This document concerns a response regulator from Azospirillum and a nanobody built to bind it. The effects described here, structures and binding alike, are computed by a structural model: they are likely, but nobody has verified them by measurement.

Target, the response regulator: MSTVMVVEHDAVLRARMADALRKAGFDVEEVAGGQAALARLNEGVCPALILLGLNLQDPGMNGWEFRAALLQDPDLAHMPVCVVIDAGTEEETAERLCAAGVLRHPVKDAQLVRMAHRCAGHAAPDDDGA

Starting binder, the nanobody, numbered straight along the chain: EVQLVESGGGLVQPGGSLRLSCAASGRISSIGFMGWYRQAPGKGRELVAGILMRTGPTGYADSVKGRFTISRDNAKNTLYLQMNSLRPEDTAVYYCAFLSYKRRGGRVVIQTYWGQGTLVTVSS

Predicted complex (target, then binder):
Amino acid sequence: MSTVMVVEHDAVLRARMADALRKAGFDVEEVAGGQAALARLNEGVCPALILLGLNLQDPGMNGWEFRAALLQDPDLAHMPVCVVIDAGTEEETAERLCAAGVLRHPVKDAQLVRMAHRCAGHAAPDDDGA
Amino acid sequence: EVQLVESGGGLVQPGGSLRLSCAASGRISSIGFMGWYRQAPGKGRELVAGILMRTGPTGYADSVKGRFTISRDNAKNTLYLQMNSLRPEDTAVYYCAFLSYKRRGGRVVIQTYWGQGTLVTVSS
């Protein structure tokens, strides 16, 4: 069973995404921000996918800073990351931050689950047709 | 060791423009994060614009989006912040920062390098 790490500061949104993923059969590691996410990775949690909320003004280590931390570490740099962006964020910008995928708010449960399956170790070259 | 020196601050009228520069010395990782932070009197330091050094994407706080542009010149090892349509609420000390992530004892830790700051005052 693949583990998805959900990194999202908004507790309501984080719980909703985790619930949708768990209903789809994933184990979910919920964390509120980049510092907690990094701590869990340092403790040996090895998710198949990281879902990363991007908001520059999130308190503490935001998703941008967290992504930079992953890319600097040879052991973490290749972990699949899917970013979740708001309507005002350009997709090209978010795509350059993430090799695995992009989701735009409001995120529908079906889109989330489909992206998680595509990215979590079965991210073979499926055409997503988006 | 990384040293950062900001310049370009000053007094400007509302609606005006300024360009801040951050000259970096020392080895800056191509995959680190750099950003412009600001601190208004009596307030906490906030990140207003950031850039991921390896791939170049940029992000902005909502309060500055569309008015500020972060950029860099790799040949000069310099980070810039172009600030247009300035407002009195943009008055702050602006800091350049470089966040480096290092493994120490098997754990990834953050080391932050700060400049000394440059004052921007937006006033009639």

## Trial 1: G56L/R103W

The starting binder is the first template. Gly56, in CDR2, only grazes the target's Arg96. Arg103, in CDR3, forms a salt bridge with the target's Asp73 and Asp75. The double mutant puts a bulky aliphatic side chain at the first position and a large aromatic one at the second.

As far as binding the target goes, G56L/R103W is predicted to be detrimental, and the template stays unchanged. The model settles on no reliable pose for the mutant, so its new contacts cannot be read. A likely factor is charge: Trp103 cannot replace the positive group that faces two aspartates. The share due to G56L remains unknown.

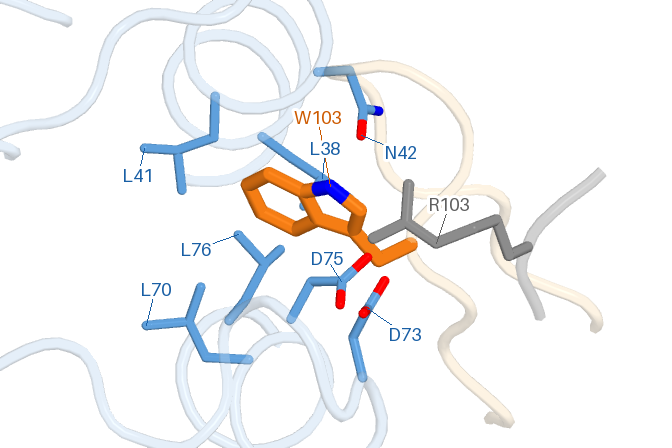
R103W laid onto the earlier design's pose, near the target's Asp73, Asp75 and Asn42, with the old side chain in gray, the new one in orange and target residues in blue. Dashes in these pictures mark polar contacts in a single prediction; the text goes by what most predictions agree on, which may be fewer bonds.

## Trial 2: F33L/Y101W

Phe33, in CDR1, packs against the target's Trp64 and Glu65. Tyr101, in CDR3, lies against Ala68, Ala69 and Gln72; its side chain hydrogen-bonds to the backbone of Glu65, and its own backbone hydrogen-bonds to Gln72. The mutant shortens the first residue to an aliphatic one and enlarges the second.

The F33L/Y101W mutant is modelled as a weaker binder than the template, which therefore remains in place. Again the predicted pose is too uncertain to show where the new side chains go. Leu33 gives up an aromatic ring beside Trp64, while Trp101 may be too large for its site; the pair cannot tell us which matters more.

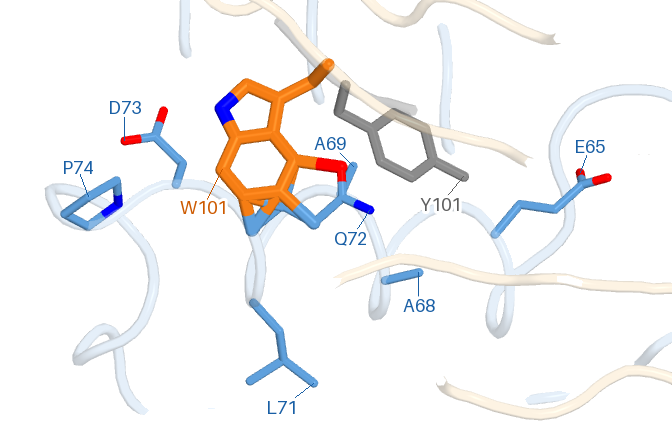
Y101W beside the target's Glu65, Ala68, Ala69 and Gln72.

## Trial 3: F33M

Here Phe33 changes alone. In the template its ring rests on the target's Trp64 and Glu65. Methionine is also hydrophobic and fairly long, but it is flexible and has no ring.

With F33M, the binder is predicted to hold the target less firmly, and the mutation is not carried forward. No trustworthy pose emerges, so the contacts of Met33 are unknown. The probable reason is the loss of the aromatic ring, which suits a neighbor like Trp64 better than a flexible chain does.

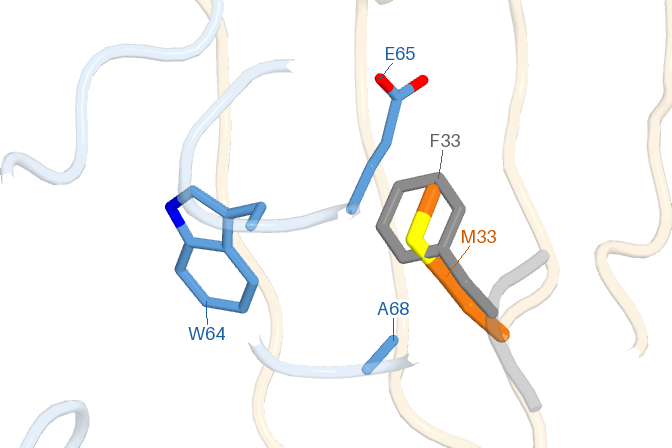
F33M near the target's Trp64, Glu65 and Ala68.

## Trial 4: Y101I/V108N

Tyr101 has the contacts described above, with Glu65, Ala68, Ala69 and Gln72. Val108, also in CDR3, packs against the target's Leu38 and Asp73. The mutant swaps the aromatic residue for a branched aliphatic one and the small hydrophobic residue for a polar one.

Should the binder carry Y101I/V108N, its affinity for the target is expected to fall. The template is kept. The mutant's pose is not predicted with confidence, so any explanation is tentative: Ile101 lacks a ring, and Asn108 offers a polar group to the hydrophobic Leu38. The two effects cannot be separated.

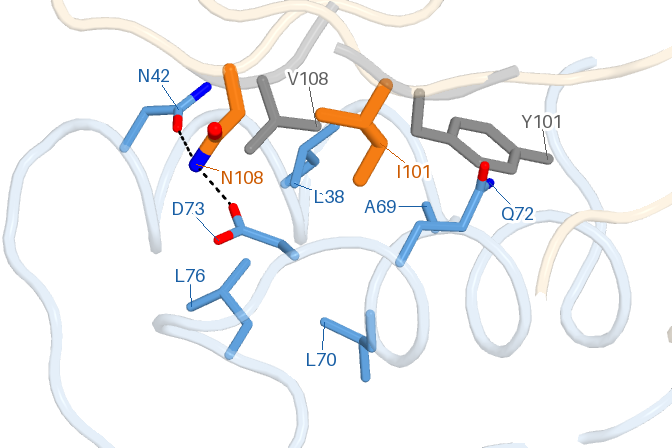
Y101I and V108N near the target's Leu38, Ala69, Gln72 and Asp73.

## Trial 5: Y101F

Now Tyr101 alone becomes phenylalanine. This mutation keeps the ring but removes the hydroxyl group, and with it the side chain's hydrogen bond to the backbone of the target's Glu65.

It is binding to the target that is assessed for the Y101F mutant, and the mutant is predicted to bind more strongly than the template. Y101F is carried forward. Phe101 still packs on Glu65, Ala68 and Ala69, and its backbone still bonds to Gln72. Elsewhere, Glu46 gains a hydrogen bond to the target's Gln57, and Arg103 and the backbone of Gly106 each gain one to Asn42, though Tyr37 loses its bond to Glu65 and Arg103 its salt bridge with Asp75. Probably a purely hydrophobic ring suits the two alanines better than one carrying a polar group.

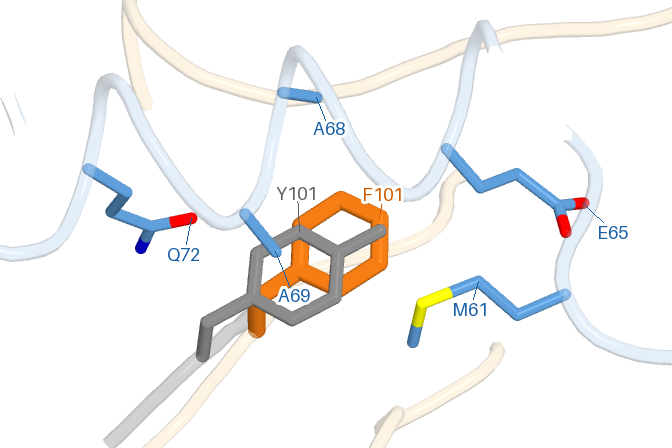
Y101F against the target's Glu65, Ala68, Ala69 and Gln72.

## Trial 6: T55H/G106L

Thr55, in CDR2, packs on the target's Arg96, and its side chain hydrogen-bonds to that residue's backbone. Gly106, in CDR3, uses its own backbone to hydrogen-bond to Asn42. The mutant places larger side chains at both positions.

Carrying T55H/G106L, the binder is, in relation to the template, predicted to be severely impaired in binding. Neither mutation is kept. His55 makes no lasting contact with the target, whereas Leu106 retains the backbone bond to Asn42. The loss of the threonine's contacts is a plausible cause, since the larger histidine does not replace them, but a contribution from G106L cannot be excluded.

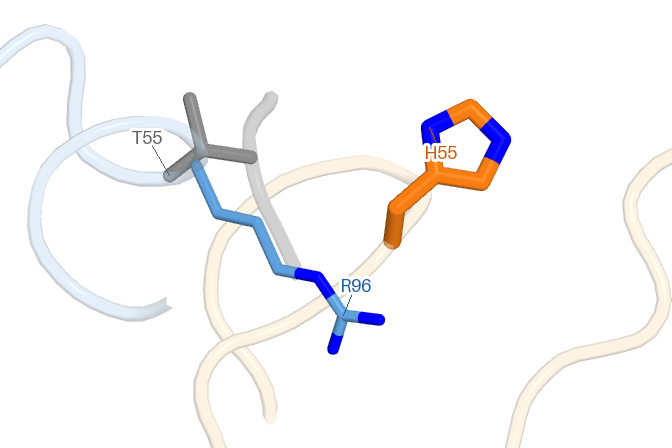
T55H at the target's Arg96, with the old binder laid onto the new pose.

## Trial 7: L52I

Leu52, in CDR2, packs on the target's Ala68 in the current template. Isoleucine has the same number of carbons and is just as hydrophobic, but it branches closer to the backbone.

As far as binding the target goes, L52I is predicted to be beneficial, and it joins Y101F in the template. Ile52 reaches Trp64 and Arg67 as well as Ala68, and Phe101 now also packs on Gln72. The likely reason is shape: the branched side chain spreads over more of this helix surface without any change in polarity.

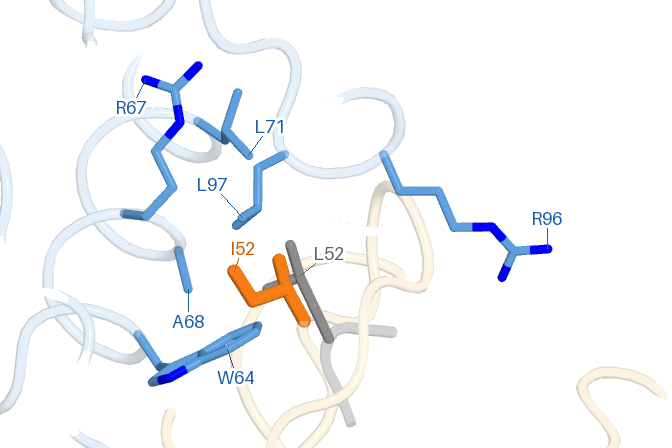
L52I over the target's Trp64, Arg67 and Ala68.

## Trial 8: T58I

Thr58, near the end of CDR2, makes only slight contact with the target's Trp64 and Thr93. The mutation replaces its hydroxyl group with extra hydrophobic bulk.

The T58I mutant is modelled as a far weaker binder than the template, so threonine stays. Ile58 still does no more than graze Trp64. Val108 gains contact with Asp73, but Arg54 loses the hydrogen bond from its side chain to the backbone of Leu71. That loss may contribute, yet the contacts alone hardly account for so large a drop.

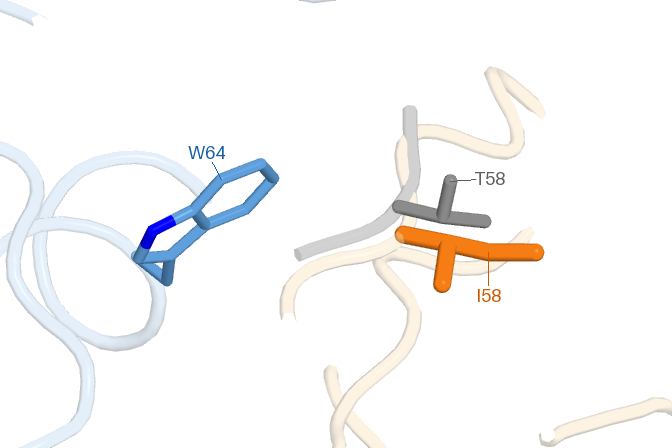
T58I beside the target's Trp64.

## Trial 9: I52L/V108Y

Ile52 packs on the target's Trp64, Arg67 and Ala68, and Val108 on Leu38. The mutant returns position 52 to the starting leucine and places a large aromatic residue at 108.

With I52L/V108Y, the binder is predicted to hold the target far less firmly, and the template does not change. Yet the contacts look richer: Tyr108 touches Leu38, Leu41, Asn42, Asp73 and Leu76, and its backbone bonds to Asn42. Meanwhile Leu52 loses Arg67 but gains Leu97, and the backbone of Phe101 loses its hydrogen bond to Gln72. Perhaps the bulk of Tyr108 disturbs its neighbors in CDR3, but the pair does not isolate it. More contacts need not mean better predicted binding.

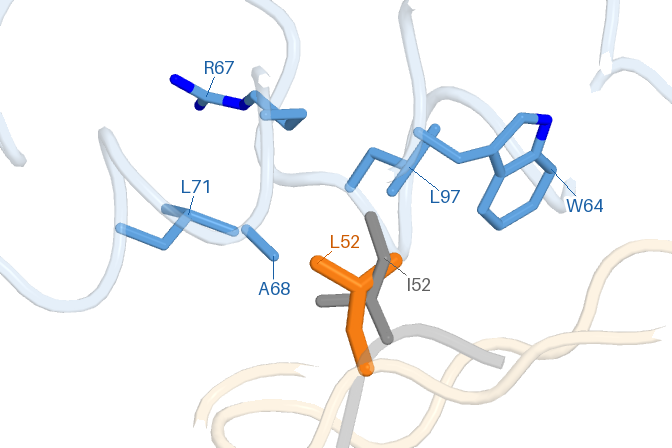
I52L near the target's Trp64, Arg67, Ala68 and Leu97.

## Trial 10: I31N/I110V

Ile31, in CDR1, packs on the target's Gln72. Ile110, in CDR3, packs on Met61. The mutant makes the first residue polar and trims the second by one carbon.

Should the binder carry I31N/I110V, its affinity for the target is expected to rise. Both mutations enter the template, alongside Y101F and L52I. Asn31 still packs on Gln72, and neighboring Gly32 gains a backbone hydrogen bond to that same residue. Val110 now scarcely meets Met61. A polar asparagine may simply be a better companion for polar Gln72 than isoleucine is, although the gain belongs to the pair and cannot be divided.

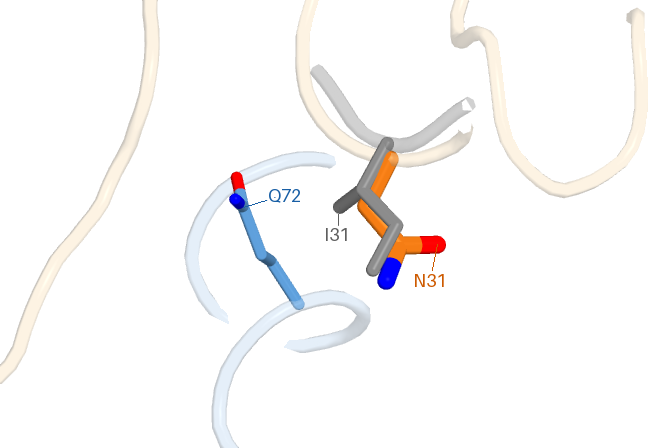
I31N beside the target's Gln72.

## Trial 11: F101L

Phe101 packs on the target's Ala68, Ala69 and Gln72, and its backbone hydrogen-bonds to Gln72. Leucine keeps the hydrophobic character but not the ring.

It is binding to the target that is assessed for the F101L mutant, and it is predicted to bind less strongly than the template. Phenylalanine stays. Leu101 keeps Ala69, Gln72 and the backbone bond, and adds Asp73, but it no longer packs on Ala68. Arg103 also loses its salt bridge with Asp75. The smaller, nonaromatic side chain probably covers the alanine surface less well.

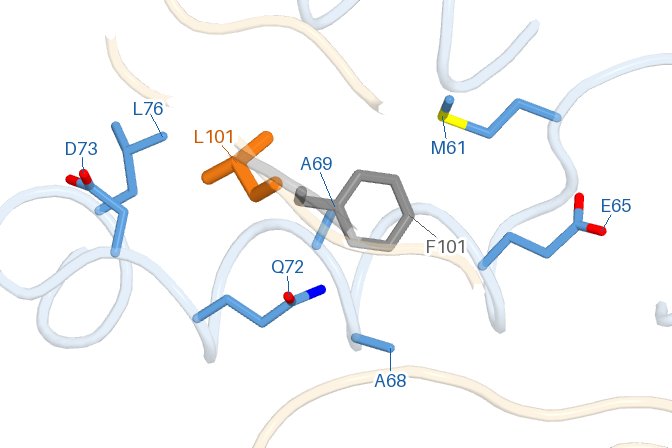
F101L near the target's Ala68, Ala69, Gln72 and Asp73.

## Trial 12: R107K

Arg107, in CDR3, packs on the target's Asn42. Lysine is also long and positively charged, so this is a conservative mutation.

Carrying R107K, the binder is, in relation to the template, predicted to be essentially unchanged in binding. The template keeps its arginine. Lys107 still packs on Asn42, and Glu46 gains a hydrogen bond to Gln57. The shared charge and similar length plausibly explain why the two residues are interchangeable here.

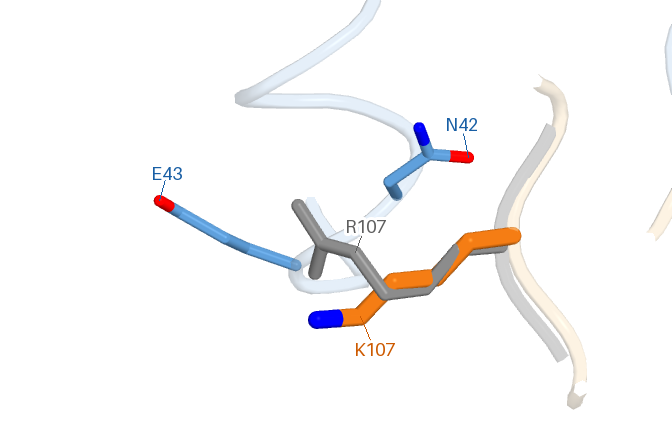
R107K near the target's Asn42 and Glu43.

## Trial 13: R107K/V108L

The same lysine is now combined with a change at Val108, which packs on the target's Leu38 and Asp73 and hydrogen-bonds to Asn42 through its backbone. Leucine is slightly larger than valine and equally nonpolar.

As far as binding the target goes, R107K/V108L is predicted to be roughly neutral, so neither mutation is adopted. Lys107 keeps Asn42. Leu108 keeps all the contacts of valine and adds Ala69, while Arg103 loses its salt bridge with Asp75. The extra hydrophobic contact may be offset by that lost ionic one.

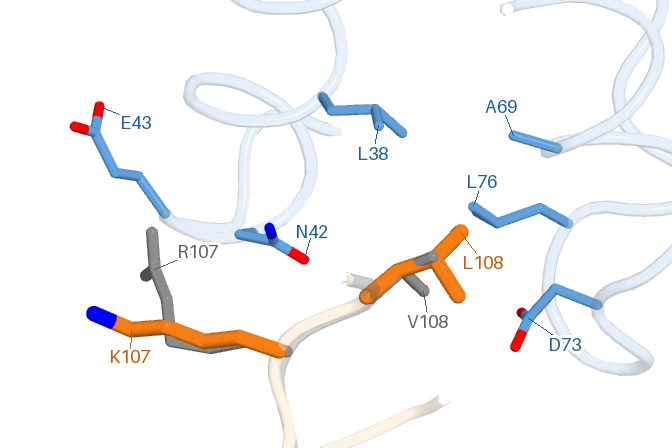
R107K and V108L near the target's Leu38, Asn42, Ala69 and Asp73.

## Trial 14: P57I/V108L

Pro57, in CDR2, packs on the target's Trp64, Arg96 and Leu97. It becomes isoleucine, while Val108, with its contacts to Leu38, Asp73 and Asn42, again becomes leucine.

The P57I/V108L mutant is modelled as about equal to the template in binding, and the template remains as it is. Ile57 touches the same three residues as proline, and Leu108 again adds Ala69. Lys65 gains a hydrogen bond to the backbone of Gly88, but Thr55 loses its bond to the backbone of Arg96. Similar hydrophobic contacts at both positions fit the small overall effect.

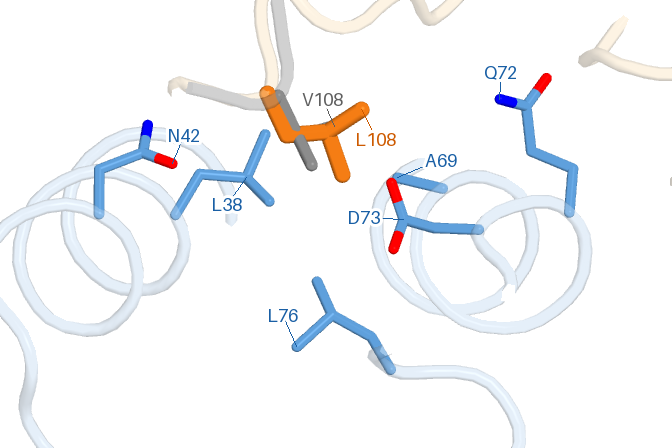
V108L near the target's Leu38, Asn42, Ala69 and Asp73.

## Trial 15: G59L

Gly59, at the end of CDR2, lightly brushes the target's Leu56 and Trp64. The mutation gives this position a sizeable hydrophobic side chain.

With G59L, the binder is predicted to hold the target less firmly, and glycine is retained. Leu59 does pack on Trp64, but Phe33 loses its own contact with that tryptophan, Ile52 loses Arg67, and Thr55 loses its hydrogen bond to the backbone of Arg96. The added bulk probably crowds out better-placed neighbors.

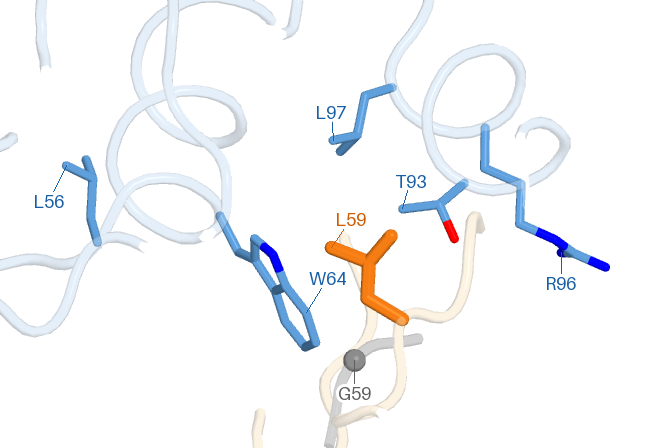
G59L near the target's Leu56, Trp64 and Arg96.

## Trial 16: M53L/R107K

Met53, in CDR2, has no lasting contact with the target, and Arg107 packs on Asn42. The mutant exchanges one hydrophobic residue for another and brings back the lysine.

Should the binder carry M53L/R107K, its affinity for the target is expected to rise, and both mutations enter the template. Leu53 still makes no lasting contact, and Lys107 still packs on Asn42. Glu46 regains its hydrogen bond to Gln57, but it also does so with R107K alone, which is roughly neutral. M53L, or its combination with lysine, may therefore matter, though the contacts do not show how.

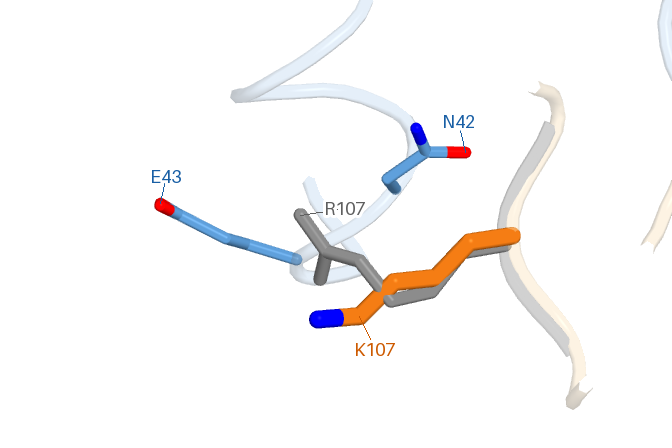
R107K near the target's Asn42 and Glu43.

## The best design and what this target wants

The last template is the best design overall. It carries I31N, L52I, M53L, Y101F, R107K and I110V, and is predicted to bind far more strongly than the starting binder.

Final binder: EVQLVESGGGLVQPGGSLRLSCAASGRISSNGFMGWYRQAPGKGRELVAGIILRTGPTGYADSVKGRFTISRDNAKNTLYLQMNSLRPEDTAVYYCAFLSFKRRGGKVVVQTYWGQGTLVTVSS

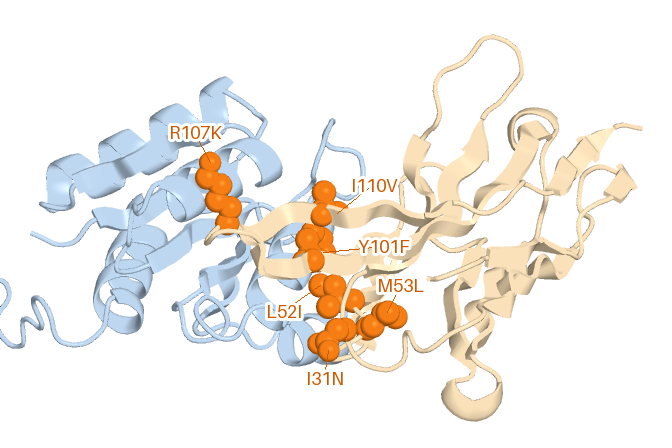
The whole final complex, with the target in pale blue, the binder in pale orange and the side chains that differ from the start as orange spheres.

The predictions favor a binder that covers the target's helix from Trp64 to Gln72 with well-fitted hydrophobic side chains. Position 101 carries much of this: it wants phenylalanine, since tyrosine and leucine each do worse, and the mutants with tryptophan or isoleucine also fall short. Position 33 wants an aromatic ring near Trp64. Position 52 favors isoleucine over leucine.

Around this core, polarity and charge matter. Asparagine at 31 appears to suit Gln72, though it is tested only together with I110V. A positive residue at 103 matches Asp73 and Asp75, and either arginine or lysine serves at 107. Threonine at 55 is probably worth keeping for its bond to the backbone of Arg96, though its only replacement comes with a second mutation. Position 108 tolerates valine or leucine; the mutants with asparagine or tyrosine there do worse, but never with that change alone.

What to avoid is added bulk at the end of CDR2: T58I and G59L are each predicted to harm binding. A new contact is worth little if it costs the neighbors theirs.